# Reading a nanobody interface on an MPN domain protein

The target is an MPN domain-containing protein, and the sequence used here may represent a single domain of it.

Target sequence: MIVLDNDVQKIIVQHAVDTYPDECCGFLYGNEDSNGRRIISLARVVKNAKDGDKGRRFEISPQDYIAAEKYAEEQQLELLGVYHSHPDHPAIPSEHDRAAAQPFFSYLIISVNNKEPGAIRSWRLNDDGQFDEENNHLITM

Starting nanobody (VHH, 115 residues): EVQLVESGGGLVQAGESLRLSCAASGSTFNIRSMGWYRQPPGKQREGVAAIYRLGFTDYAESVKGRFAISKANAKNTVYLQMNSLRPEDTAVYYCKVFQRIQNYWGQGTQVTVSS

The site spanned a helical face of the target (P62, Y65, I66, E69, K70, A72, E73), strand residues E32 and L79, and loop residues including Q76, L77, E78, Q102 and F104. Numbering runs sequentially along each chain and follows no antibody scheme.

Every structure and outcome here was computed, and none was confirmed by experiment. Each variant changed the binder and was compared with the reference, meaning the best design up to that point.

## 1. F56E

After F56E, the binder was predicted to hold the target far more loosely than the reference did. F56, in CDR2, had rested against the target's P62, Y65 and I66, and with glutamate the complex could not be modelled with confidence. A charged group probably suited this greasy patch poorly.

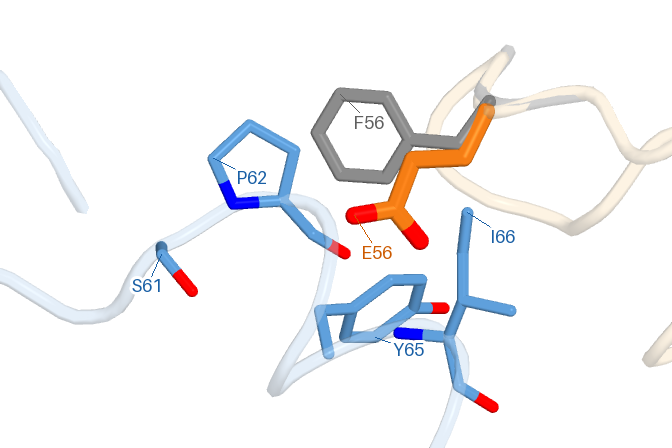
F56E overlaid on the earlier design's pose near target S61, P62, Y65 and I66, with the old side chain gray, the new one orange and target residues blue. Only one of the repeated predictions is pictured each time, with dashes for its possible hydrogen bonds; the text goes by what most predictions agree on, which may be fewer bonds.

## 2. F98K

In the F98K variant, the predicted interaction was preserved, and the reference stayed. Lysine at this CDR3 position leaned on the target's E73 as phenylalanine had, without forming a salt bridge, while the binder's I101 lost touch with Q76. An aromatic ring was apparently not essential here.

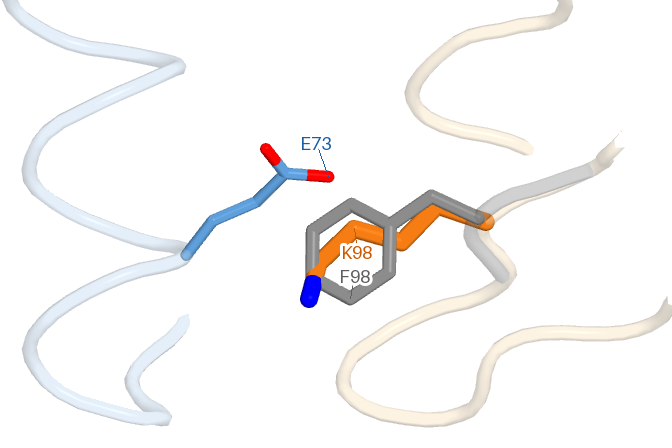
F98K beside target E73.

## 3. L54D

Swapping in L54D gave a far weaker predicted binder. L54, in CDR2, had nestled among the target's Y65, Q102 and F104, and the variant yielded no reliable binding position. Aspartate is short, charged and costly to strip of water, which likely made it a poor partner for those aromatic rings.

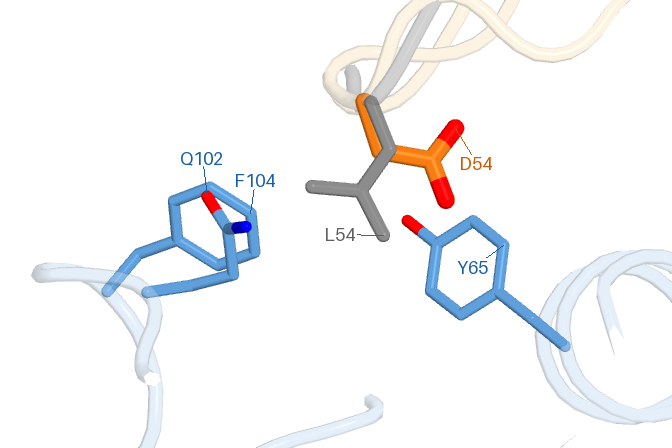
L54D overlaid on the earlier design's pose near target Y65, Q102 and F104.

## 4. F56G

With F56G, the modelled hold on the target was much looser, and the binder's placement became uncertain. Glycine left no side chain to cover the target's P62, Y65 and I66. Since it added no charge, the loss of hydrophobic contact may have been enough, though extra loop flexibility could have contributed.

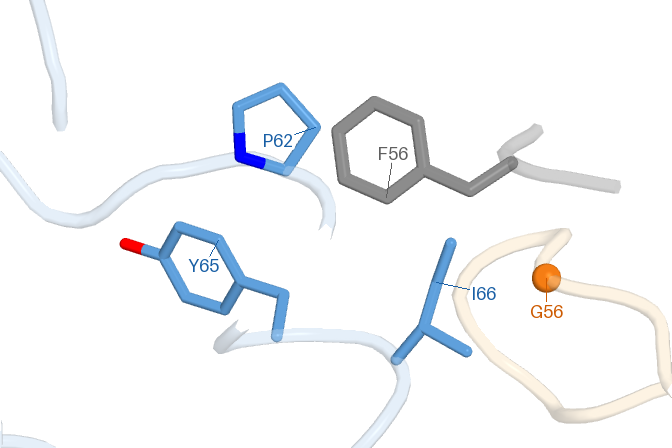
F56G with target P62, Y65 and I66.

## 5. F56N

In the F56N variant, the predicted interaction was greatly weakened. Again, no dependable arrangement of the complex emerged. A neutral, polar amide evidently could not replace the ring against the target's P62, Y65 and I66, which pointed to a need for nonpolar surface.

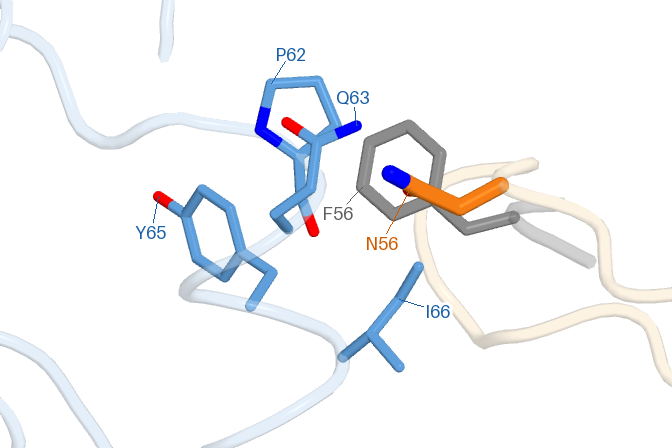
F56N with target P62, Q63, Y65 and I66.

## 6. F98Y

F98Y made for a stronger predicted binder and became the reference. Tyrosine kept the contact with the target's E73 and added a hydrogen bond to the backbone of L77. Its hydroxyl plausibly supplied an anchor that neither phenylalanine nor lysine had provided.

Other contacts shifted too. The binder's R32 gave up the target's E69 and L77 backbone and formed a salt bridge with E78. Binder S33 gained a hydrogen bond to E73, and binder Y52 lost contact with I66.

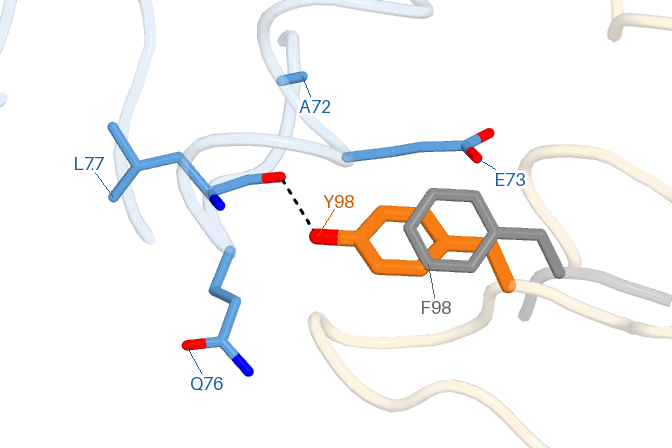
F98Y with target A72, E73, Q76 and L77.

## 7. R32H

After R32H, the binder was expected to grip the target more tightly, and the substitution was carried forward. In CDR1, arginine had formed salt bridges with the target's E32 and E78, whereas histidine sat against E78 and hydrogen-bonded to it. The compact ring may have fitted better than a long, flexible side chain, and exposed salt bridges often contribute little.

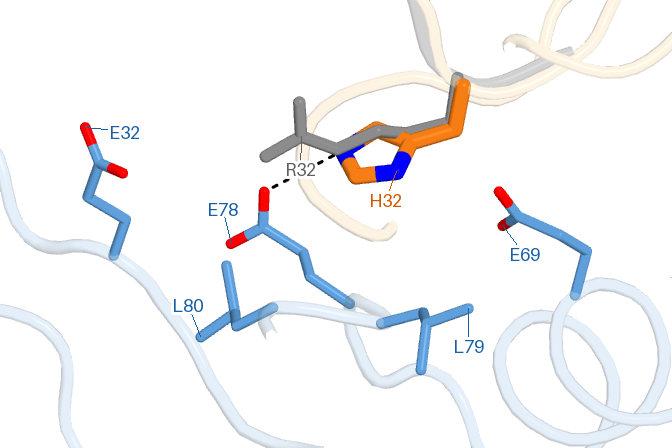
R32H with target E32, E69, E78, L79 and L80.

## 8. N30W

In the N30W variant, the computed interaction was essentially unchanged, so the substitution was not kept. N30, in CDR1, had made no consistent contact, while tryptophan reached the target's P103 and F104. The contacts do not explain why this extra surface brought no benefit.

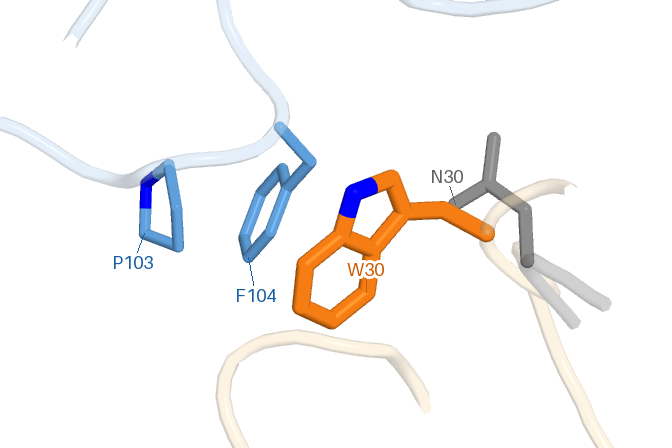
N30W with target P103 and F104.

## 9. R100G

Swapping in R100G produced a stronger predicted binder, which took over as the reference. In the starting design, this CDR3 arginine had bonded to the target's E32 backbone and E78, but by now it only grazed E32, D33 and E78. Glycine just brushed L77 and E78.

The binder also lost the hydrogen bond from S33 to target E73 and the salt bridge from R53 to E69, so contacts do not account for the gain. Glycine may have let the loop settle more comfortably.

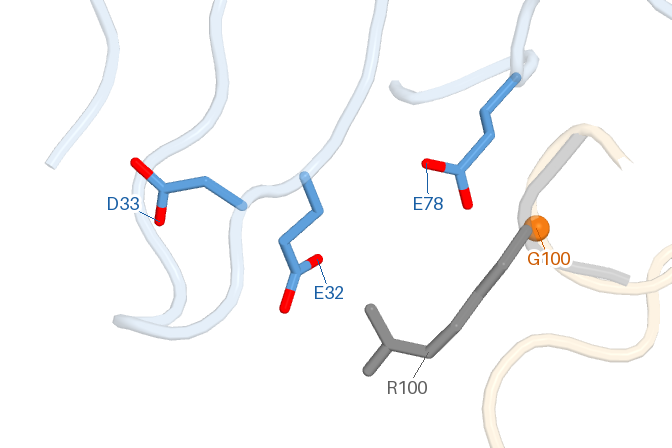
R100G with target E32, D33 and E78.

## 10. I101V

After I101V, the binder was predicted to hold on about as tightly as the reference, which stayed in place. Valine, a carbon smaller, kept this CDR3 position's contacts with the target's Q76 and L77, and binder R53 regained its salt bridge with E69. Either branched hydrophobic residue seemed adequate.

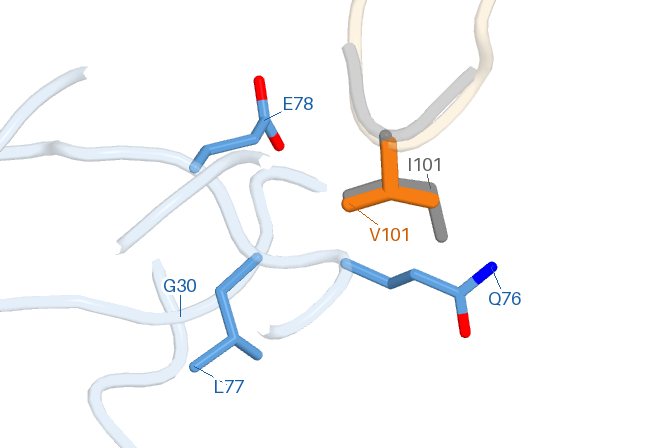
I101V with target G30, Q76, L77 and E78.

## 11. L54D

In the L54D variant, now made on a reference carrying R32H/F98Y/R100G, the predicted interaction was again severely weakened. Leucine had still been lying against the target's Y65, Q102 and F104, and aspartate left the complex without a trustworthy model. Gains elsewhere apparently could not make up for disrupting this patch.

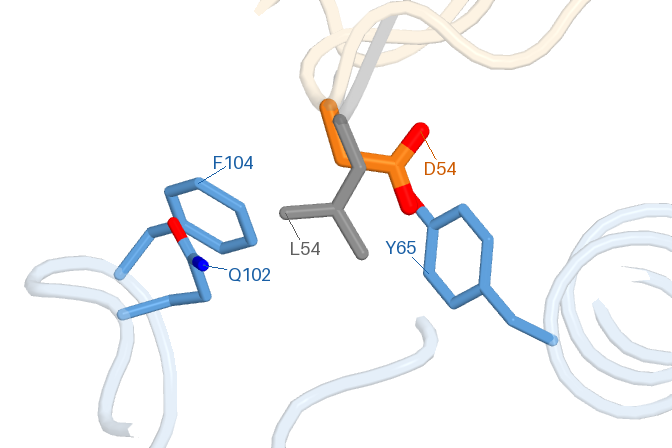
L54D overlaid on the earlier design's pose beside target Y65, Q102 and F104.

## 12. S33R

S33R left the nanobody a weaker predicted binder. Serine, in CDR1, had only skimmed the target's E73, while arginine formed a salt bridge with it and a hydrogen bond to the E69 backbone.

Meanwhile, the binder's H32 moved from target E78 to E69, and binder L54 lost F104 as N30 picked it up. Making room for arginine may have disturbed contacts worth more than those it added.

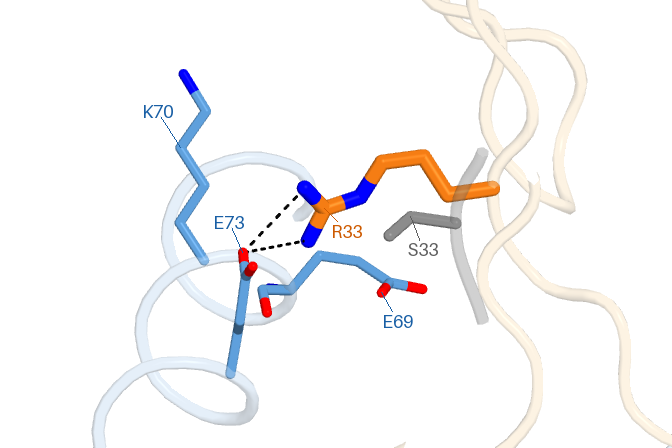
S33R with target E69, K70 and E73.

## 13. F56L

After F56L, the modelled grip on the target was tighter, and this variant became the reference. Leucine kept contact with the target's P62 and I66 but not Y65, and binder R53 recovered its salt bridge with E69. That bridge had also returned with I101V without any gain, so it is a doubtful explanation alone.

Unlike glutamate, glycine and asparagine, leucine retained a sizeable nonpolar side chain. Its shape may simply have suited the helix better than a flat ring.

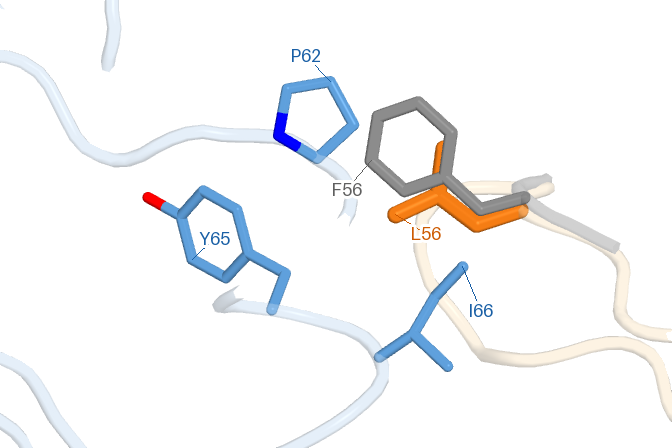
F56L with target P62, Y65 and I66.

## 14. G100L

In the G100L variant, the predicted interaction was weakened. Glycine had lightly touched the target's L77 and E78, and leucine made only glancing contact with E32 and E78. Like arginine before it, leucine added bulk with little to show for it, consistent with the loop preferring glycine's small size or flexibility.

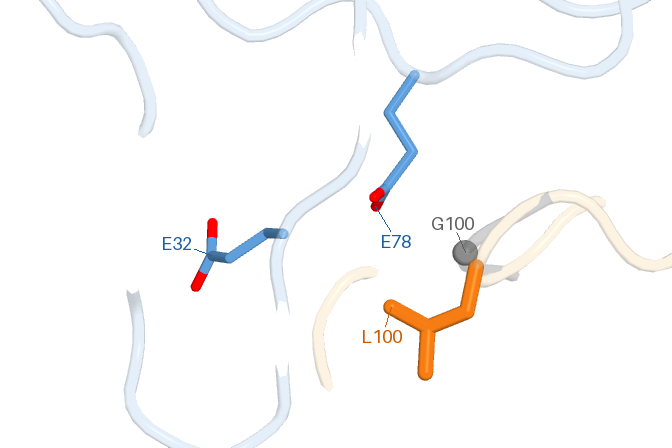
G100L with target E32 and E78.

## 15. K96R

Swapping in K96R gave predicted binding much like that of the reference, so lysine stayed. Both side chains formed a salt bridge from CDR3 to the target's E73. Either way of presenting a positive charge seemed to serve.

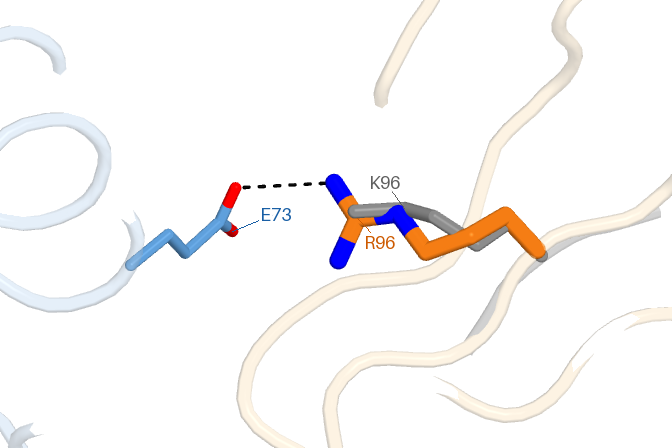
K96R beside target E73.

## 16. H32R

After H32R, the binder was predicted to hold the target far more loosely. Arginine still lay against the target's E78, with a salt bridge replacing histidine's hydrogen bond. The direction agreed with the earlier R32H result, but these similar contacts do not explain so large a drop.

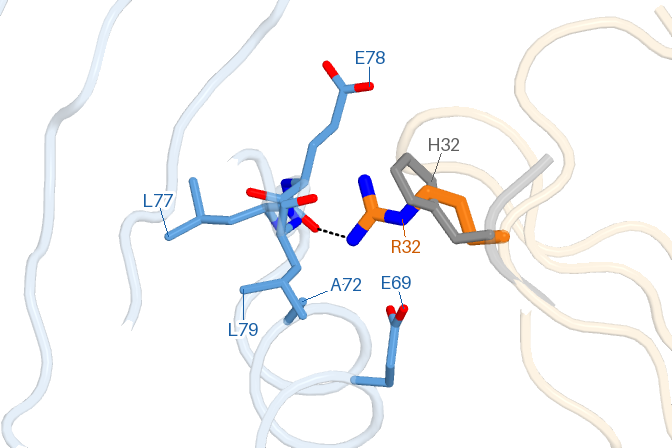
H32R with target E69, A72, L77, E78 and L79.

## The resulting design

The best design was variant 13, carrying R32H/F56L/F98Y/R100G. It was predicted to bind far better than the starting nanobody, with a confidently modelled interface.

Final sequence: EVQLVESGGGLVQAGESLRLSCAASGSTFNIHSMGWYRQPPGKQREGVAAIYRLGLTDYAESVKGRFAISKANAKNTVYLQMNSLRPEDTAVYYCKVYQGIQNYWGQGTQVTVSS

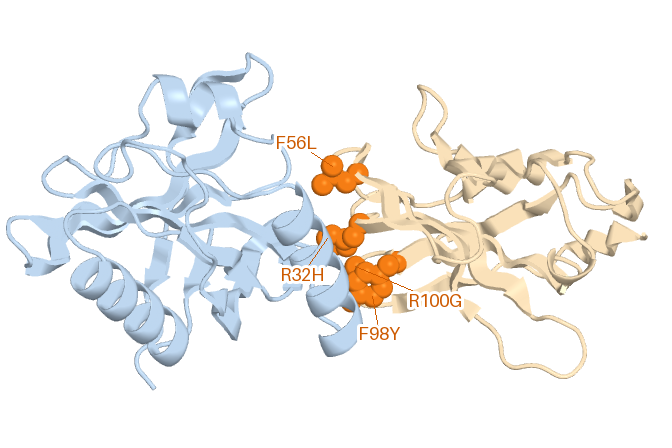
The whole final complex, with the target pale blue, the binder pale orange and side chains that differ from the start as orange spheres.

## What this target wants

The predictions favor hydrophobic side chains in CDR2: leucine at binder position 54 against the target's Y65, Q102 and F104, and leucine over phenylalanine at 56 against P62 and I66. They also favor histidine at 32 beside target E78, tyrosine at 98 reaching the L77 backbone, and glycine at 100.

Lysine or arginine at 96 paired with target E73, and isoleucine or valine at 101 covered Q76 and L77. The binder's Y52 against target I66 and E69, R53 with E69, and D58 with K70 also supported the modelled interface, but were never varied.

The predictions argue against aspartate at 54, charged or polar residues or glycine at 56, and bulk at 100. They also disfavor arginine at 32 or 33, despite the acidic residues nearby: on this surface, fit appeared to matter more than an added salt bridge.